# Designing a nanobody against a bacterial DUF882 domain-containing protein

The target is a DUF882 domain-containing protein from bacteria.

Target sequence: MDRRDFLKTSALFGAAIIIPSRSHARNYEKRLHLYHIHTGEKLSSTYWVDGEYLYDEIEQLEYFLRDYKTDEIHKIDIKLIDYLHDVYKLVGGKKEIYVISGYRSPYTNYLLRRHSRGVAKKSFHMLGKAIDIRIPHVHLSTVRYAALSLKRGGVGYYPRSNFVHIDTGDPRYWRYPRS

Starting nanobody, numbered sequentially rather than by an antibody scheme: QVQLVETGGGLVQPGGSLRLSCTASGFSLSNAFMRWVRQAPGKGLEWLSGISRRSSSTTYADSVKGRFTISRDNAKNTLYLQMNSLQPDDTAVYFCAAVRITRTPGSVILKPNEYWGQGTQVTVSS

The two are predicted to dock like this:
Amino acid sequence: MDRRDFLKTSALFGAAIIIPSRSHARNYEKRLHLYHIHTGEKLSSTYWVDGEYLYDEIEQLEYFLRDYKTDEIHKIDIKLIDYLHDVYKLVGGKKEIYVISGYRSPYTNYLLRRHSRGVAKKSFHMLGKAIDIRIPHVHLSTVRYAALSLKRGGVGYYPRSNFVHIDTGDPRYWRYPRS
Amino acid sequence: QVQLVETGGGLVQPGGSLRLSCTASGFSLSNAFMRWVRQAPGKGLEWLSGISRRSSSTTYADSVKGRFTISRDNAKNTLYLQMNSLQPDDTAVYFCAAVRITRTPGSVILKPNEYWGQGTQVTVSS
Repeated sequence: MDRRDFLKTSALFGAAIIIPSRSHARNYEKRLHLYHIHTGEKLSSTYWVDGEYLYDEIEQLEYFLRDYKTDEIHKIDIKLIDYLHDVYKLVGGKKEIYVISGYRSPYTNYLLRRHSRGVAKKSFHMLGKAIDIRIPHVHLSTVRYAALSLKRGGVGYYPRSNFVHIDTGDPRYWRYPRS
Repeated sequence: QVQLVETGGGLVQPGGSLRLSCTASGFSLSNAFMRWVRQAPGKGLEWLSGISRRSSSTTYADSVKGRFTISRDNAKNTLYLQMNSLQPDDTAVYFCAAVRITRTPGSVILKPNEYWGQGTQVTVSS
């Protein structure tokens, strides 16, 4: 059976199955391209293929998103990784996502909090459930509204520091500074 | 017991090429995220390139993209950096580094073990 005939027919799976040809990619992938502004590292990761998470790729994302001050690594909520991916797809980004902060150890969170009222005492960054980003050539407000539209967690808007915070807590939003 | 050894450094003219090797002993490269880092005279460490455990994901700093190529041969337990179009500002000590992550079932904290080679000098000068 040739590729074209097999992919044009849904007989194997019932009345409504789409069977892609070999010349049409059947594989769906979720990819992230990241640049960490503090470590200078880049990562390109295909972490999901055809319905399955690739845990080697997830581990590399967890290393990339480590506390940049202490090098401590924490598990990252997979729902956060997907949330980030979907924000990027919605805004139609063309370049690496700039990561300002991923996991924060209690030590790093304390240090940051002493210098900014915009840092929470019990931050979702300390749970591996938050990330601070911007996307080159995309207005920060566009990133903010894409994240809000998905309703998957908290969204913080930091126009002076030039990032958007997303997390996988209860949906809520804020900005800092307030005006 | 765990050791990384870089070789292949030396003196080269501008525009030239070198291939660095990093051979691991005491562990398998297939269990580590590998990277190249350099330190120019009077400067801090600069991350250059990384490669995943399966070699399915390679990344490069903008300063070397298109000129440098990271690769590995797991059968030889060796990491490589092919460096082309070398310029004087590529002069540095070049290190390979490995990160191994130990997982404890049920734990949210991952225990990284980082290993570094001794470095190999690359000098680009006419």

All structures and effects on binding described here come from computer prediction, not laboratory measurement.

## CDR1 and CDR2

What is the likely effect of Phe33Gln, in the binder's CDR1? Likely a large loss in binding. Phe33 rests against target Glu59, Gln60 and Tyr63, and with glutamine no reliable binding pose emerges. A flexible, polar side chain probably cannot replace the broad ring lying on this helix, so Phe33 stays.

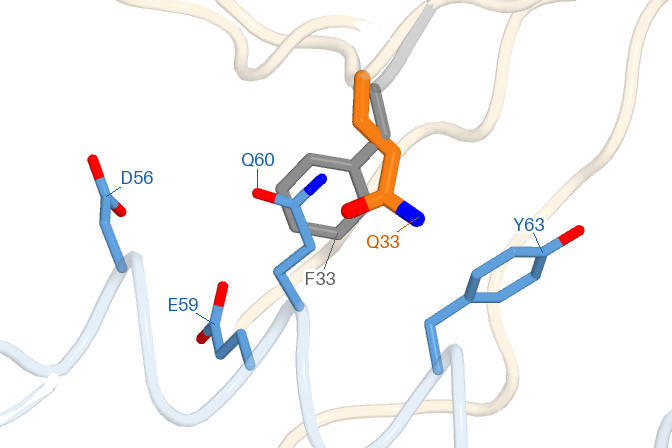
Phe33Gln near target Glu59, Gln60 and Tyr63, with the old side chain gray, the new one orange and target residues blue. The close-ups each come from a single predicted structure, whose polar contacts are dashed; a bond that most other predictions lack is treated as absent in the text.

Is the Ser57His variant, in CDR2, predicted to be the better binder? No, it is predicted to be far worse. Ser57 hydrogen-bonds to the backbone of target Ser44, whereas the histidine variant cannot be placed with confidence. A small hydroxyl may fit beside this strand where a ring cannot.

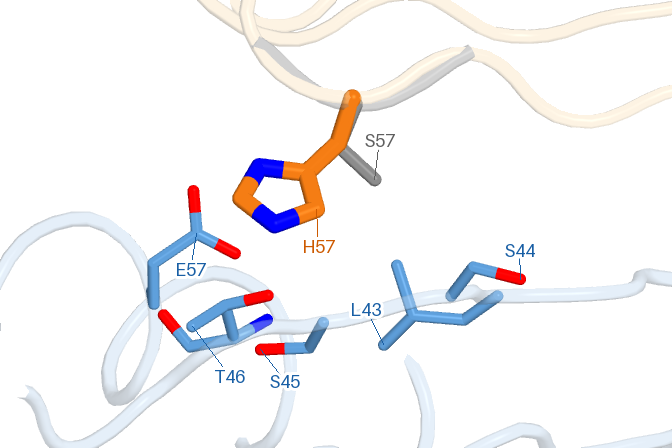
Ser57His, overlaid on the earlier pose beside target Leu43, Ser44 and Ser45.

## Around target Glu62, Tyr63 and Lys75

Is it fair to expect Arg103Tyr, in CDR3, to outperform the starting design? Yes, it is predicted to bind better, and it becomes the best design so far. Arg103 forms salt bridges with target Glu59 and Glu62, but also sits near the positive charge of target Lys75. In a shifted pose, tyrosine hydrogen-bonds to Glu62 and lies against Glu59 and Lys75. A neutral ring with a polar tip seems to suit this patch of mixed charges.

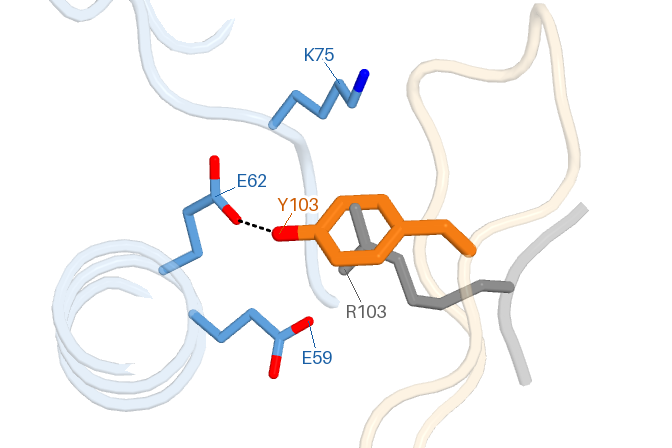
Arg103Tyr among target Glu59, Glu62 and Lys75.

What is Tyr103Gly likely to do? It likely weakens binding greatly. Glycine offers neither the ring nor the hydroxyl that engage target Glu59, Glu62 and Lys75, and no convincing complex forms. Simply being uncharged is apparently not enough here, and Tyr103 is kept.

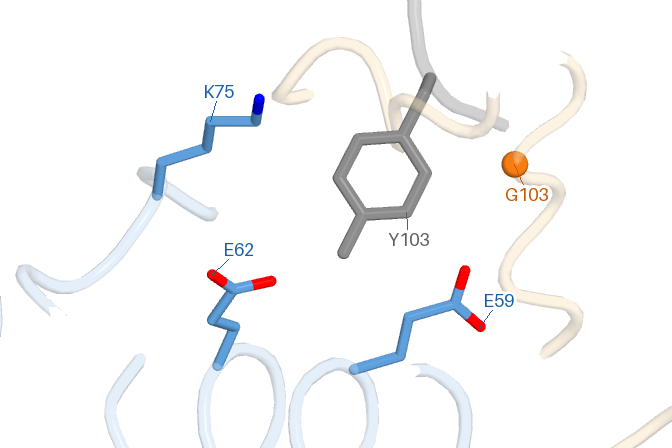
Tyr103Gly, overlaid on the earlier pose beside target Glu59, Glu62 and Lys75.

Is the Arg35Phe variant, in CDR1, predicted to beat the best design so far? No, it is predicted to be much worse. Arg35 forms a salt bridge with target Glu41, and both touches and hydrogen-bonds to target Tyr63. Phenylalanine keeps only the packing on Tyr63. The pose moves: binder Ser56 gains a hydrogen bond to target Glu57, while binder Leu110 leaves target Glu62 and Lys75. Arginine's polar contacts appear to outweigh any repulsion from nearby target Arg66.

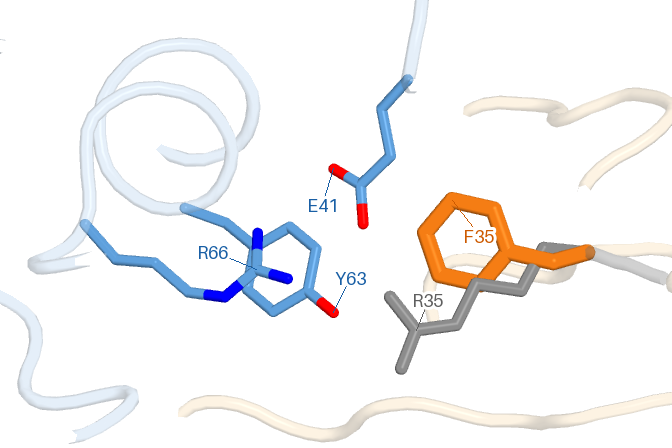
Arg35Phe beside target Glu41, Tyr63 and Arg66.

Can we say that Val108Pro, in CDR3, outperforms the best design so far? We can: its predicted binding is better, and Pro108 is carried forward with Tyr103. Both valine and proline rest on target His74 and make a backbone-to-backbone hydrogen bond with target Lys75. The pose shifts, and binder Arg53 loses its salt bridge to target Asp56. These contacts do not explain the gain.

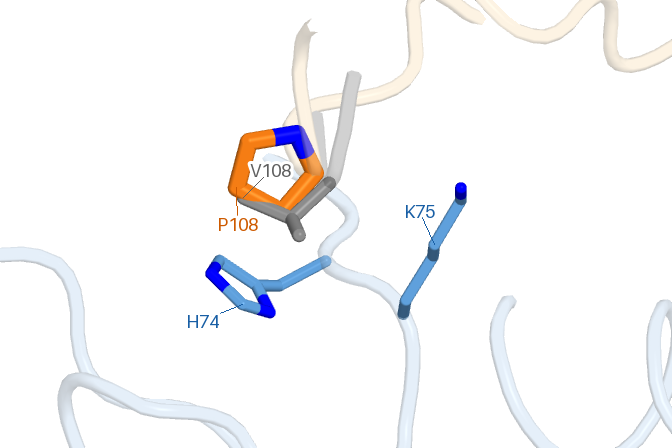
Val108Pro beside target His74 and Lys75.

What is the likely effect of Tyr103Gly now that Pro108 is present? Likely a loss in binding. The hydrogen bond to target Glu62 and the packing against target Lys75 disappear, and glycine makes no lasting contact. Binder Leu110 also loses target His74. Binder Arg35 and Arg53 gain salt bridges to target Glu41 and Asp56, respectively, but these apparently cannot compensate.

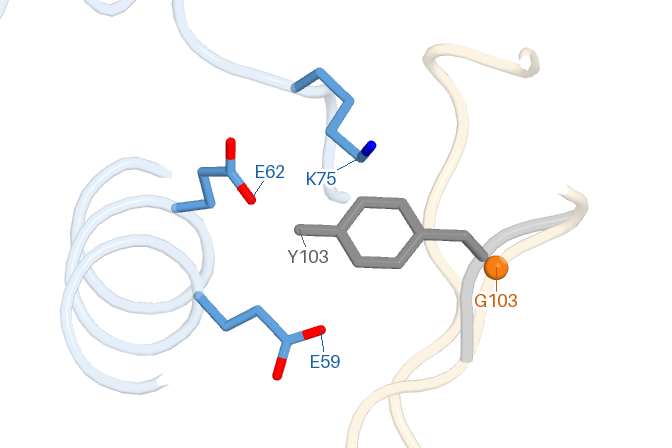
Tyr103Gly beside target Glu59, Glu62 and Lys75.

## Between the target's strand and helix

Is the Ser52Tyr variant, in CDR2, predicted to bind better? No, it is predicted to bind worse. Ser52 only grazes target Glu57 and Gln60, while tyrosine hydrogen-bonds to target Glu41 and lies against Leu43, Gln60, Tyr63 and Phe64. Binder Arg53 and Arg54 add backbone hydrogen bonds to target Gln60, and binder Thr59 meets target Glu41.

However, Thr59 loses its hydrogen bond to the backbone of target Lys42 and its contact with target Leu43, and binder Trp47 also leaves Lys42. The original hold on this strand may be worth more than the new contacts.

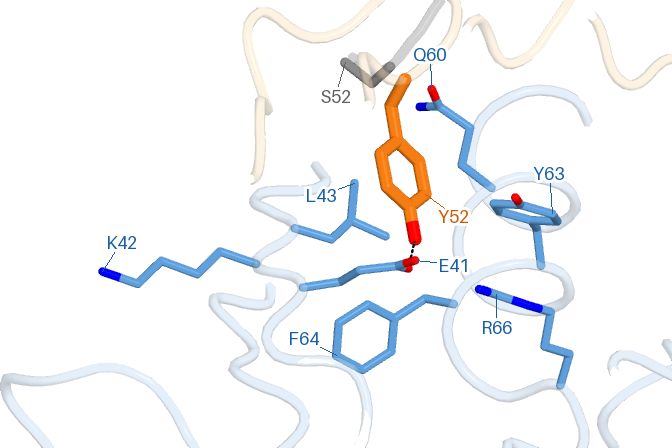
Ser52Tyr in the new pose, near target Glu41, Leu43, Gln60, Tyr63 and Phe64.

Would Ser52Lys be expected to outperform the best design so far? No, it falls far short in predicted binding. Serine's light contacts give way to a complex with no dependable pose, even though acidic target Glu57 is a potential partner for lysine. Together with the tyrosine variant, this suggests little room for a large side chain, and Ser52 stays.

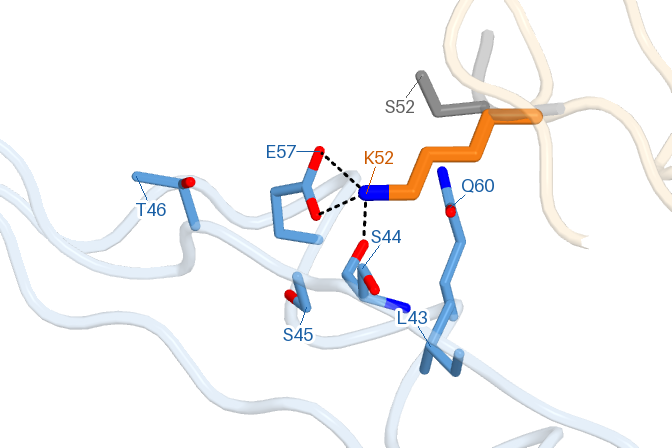
Ser52Lys near target Leu43, Ser44, Glu57 and Gln60.

## The target's Ile73 to Lys75 loop and neighboring helix

What is the likely effect of Pro108Gln in the binder? Likely no real change in binding, so Pro108 remains. Glutamine keeps the contact with target His74 and the backbone hydrogen bond with target Lys75, and adds packing against Lys75. Proline's rigid ring therefore seems unnecessary. One possibility is that valine, which branches close to the backbone, suits this loop less well than either.

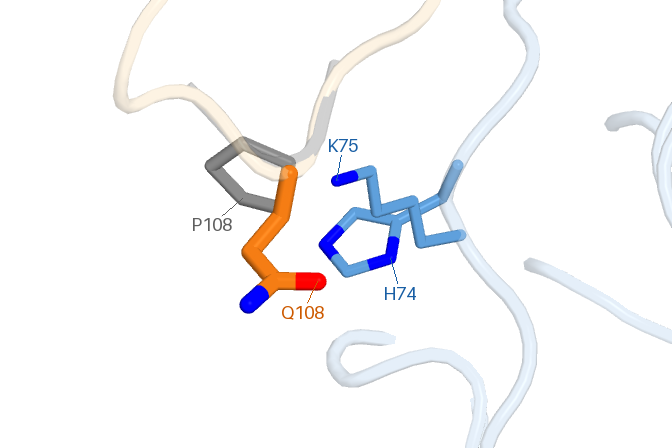
Pro108Gln beside target His74 and Lys75.

Is the Pro112Leu variant, in CDR3, predicted to be the stronger binder? No, it is predicted to be far weaker. Pro112 sits against target Ile73, and leucine keeps that contact while reaching target Tyr63. Binder Arg35 and Arg53 also gain salt bridges to target Glu41 and Asp56. The contacts leave the loss unexplained, though proline may help to shape CDR3.

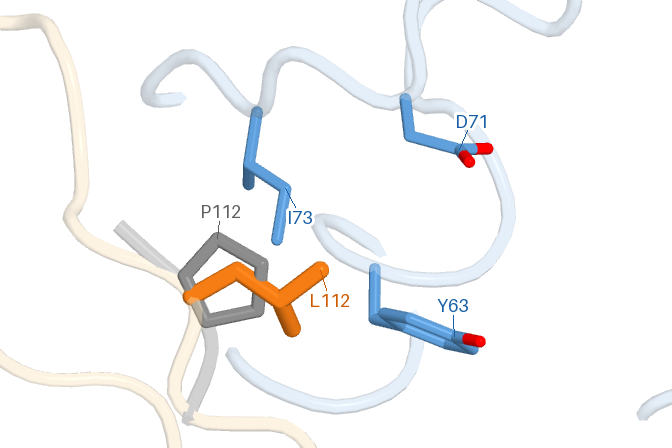
Pro112Leu near target Tyr63, Asp71 and Ile73.

Is it fair to say that Tyr103Val improves on the best design so far? No, its predicted binding is much poorer. Tyrosine reaches target Glu62 and Lys75, whereas valine, in an altered pose, merely brushes target Glu59. Like glycine, it probably lacks the reach and the hydrogen-bonding group that this patch favors.

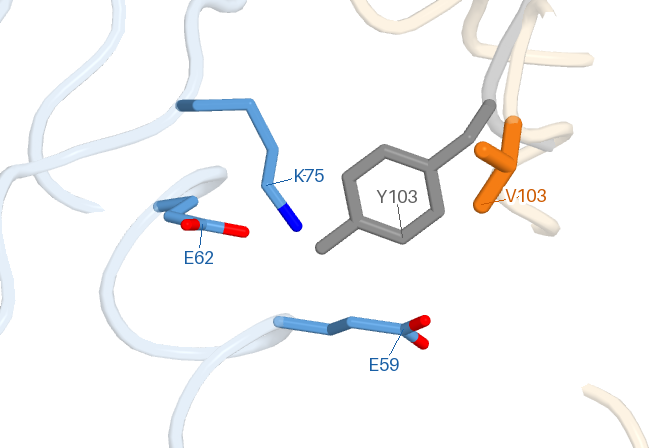
Tyr103Val beside target Glu59, Glu62 and Lys75.

What is Arg35Trp likely to do? It likely causes a large loss in binding. In the best design so far, binder Arg35 lies against target Tyr63 and hydrogen-bonds to it, but with tryptophan the binder finds no trustworthy pose. Tryptophan can also donate a hydrogen bond, yet its rigid bulk may not fit where a flexible arginine does.

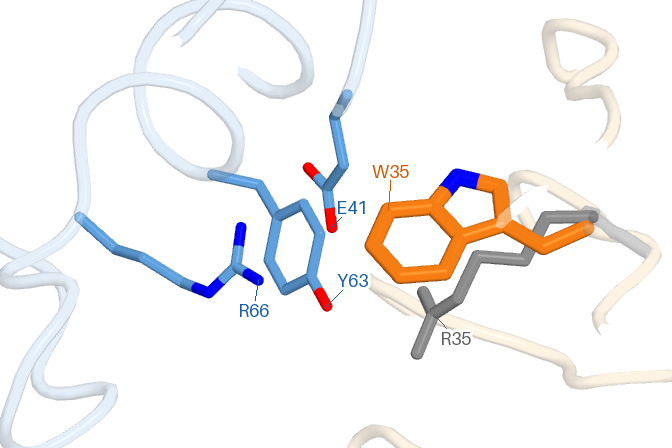
Arg35Trp, overlaid on the earlier pose beside target Glu41, Tyr63 and Arg66.

Is the Ser107Arg variant, in CDR3, predicted to be the better binder? No, it is predicted to be far worse. Ser107 makes only glancing contact with target Lys75, and the arginine variant's placement is uncertain. Added positive charge near that lysine could be responsible, but no modelled contact confirms this.

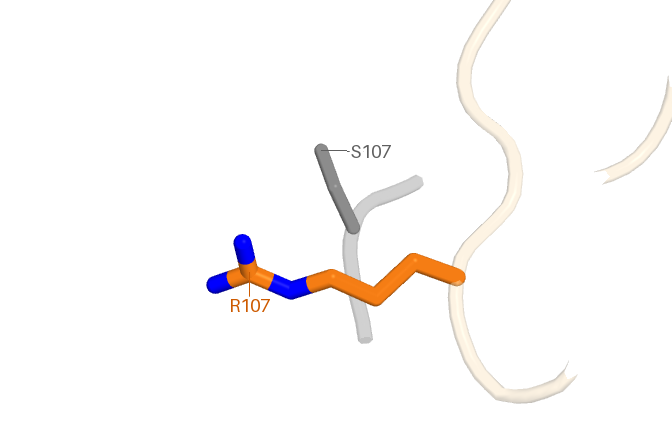
Ser107Arg, overlaid on the earlier pose with no target residue close enough to be drawn.

Should we expect Arg35Ile to outperform the best design so far? No, it underperforms by a wide margin in predicted binding. The hydrogen bond and packing with target Tyr63 are gone, and the pose changes so that isoleucine only skims target Leu12, outside the original site. As with phenylalanine and tryptophan, a hydrophobic side chain seems a poor substitute for arginine's long, polar one.

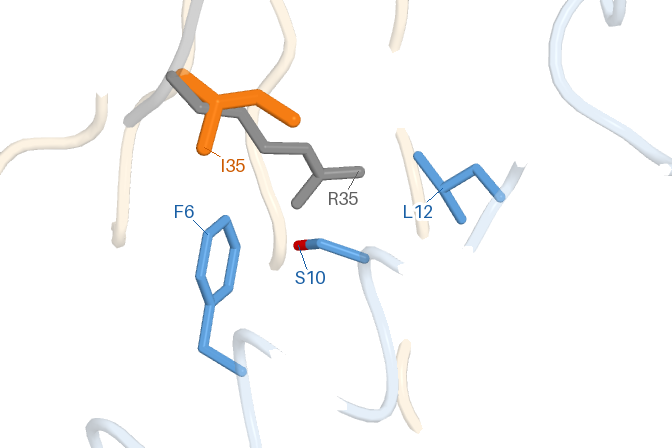
Arg35Ile in the new pose, near target Phe6, Ser10 and Leu12.

## The whole interface

The best design overall carries Arg103Tyr and Val108Pro. It is predicted to bind far better than the starting nanobody, with moderate confidence in the modelled interface.

Final sequence: QVQLVETGGGLVQPGGSLRLSCTASGFSLSNAFMRWVRQAPGKGLEWLSGISRRSSSTTYADSVKGRFTISRDNAKNTLYLQMNSLQPDDTAVYFCAAVRITYTPGSPILKPNEYWGQGTQVTVSS

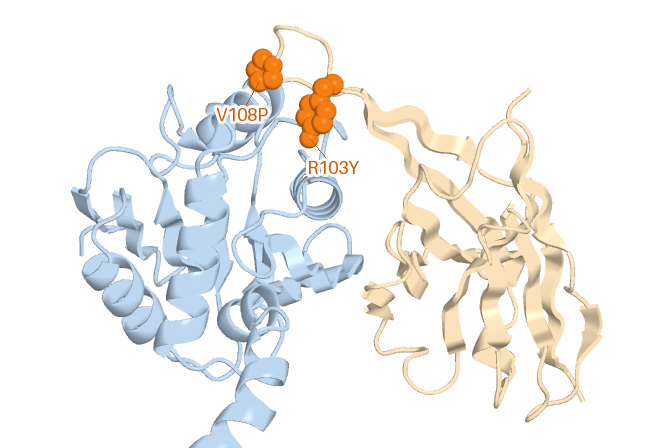
The final complex, with the target pale blue, the binder pale orange and the changed side chains, Tyr103 and Pro108, as orange spheres.

Against the target's helix, the predictions favor an aromatic ring at binder position 33 and arginine at 35, both meeting target Tyr63. At binder position 103 they favor tyrosine, which spans target Glu62 and Lys75. Binder Arg53 and Arg54 pair with the helix's acidic residues, although no variant tests them.

Along the target's strand, they favor small serines at binder positions 52 and 57, with binder Trp47 and Thr59 left in contact. Along the target's loop, binder position 108 and Leu110 supply backbone hydrogen bonds. Proline or glutamine serves at 108, while proline is preferred to leucine at 112.

The predictions argue against hydrophobic replacements for binder Arg35, glutamine at 33, bulk at 52 or 57, short side chains at 103 and arginine at 107. They also favor preserving the existing fit over simply adding contacts.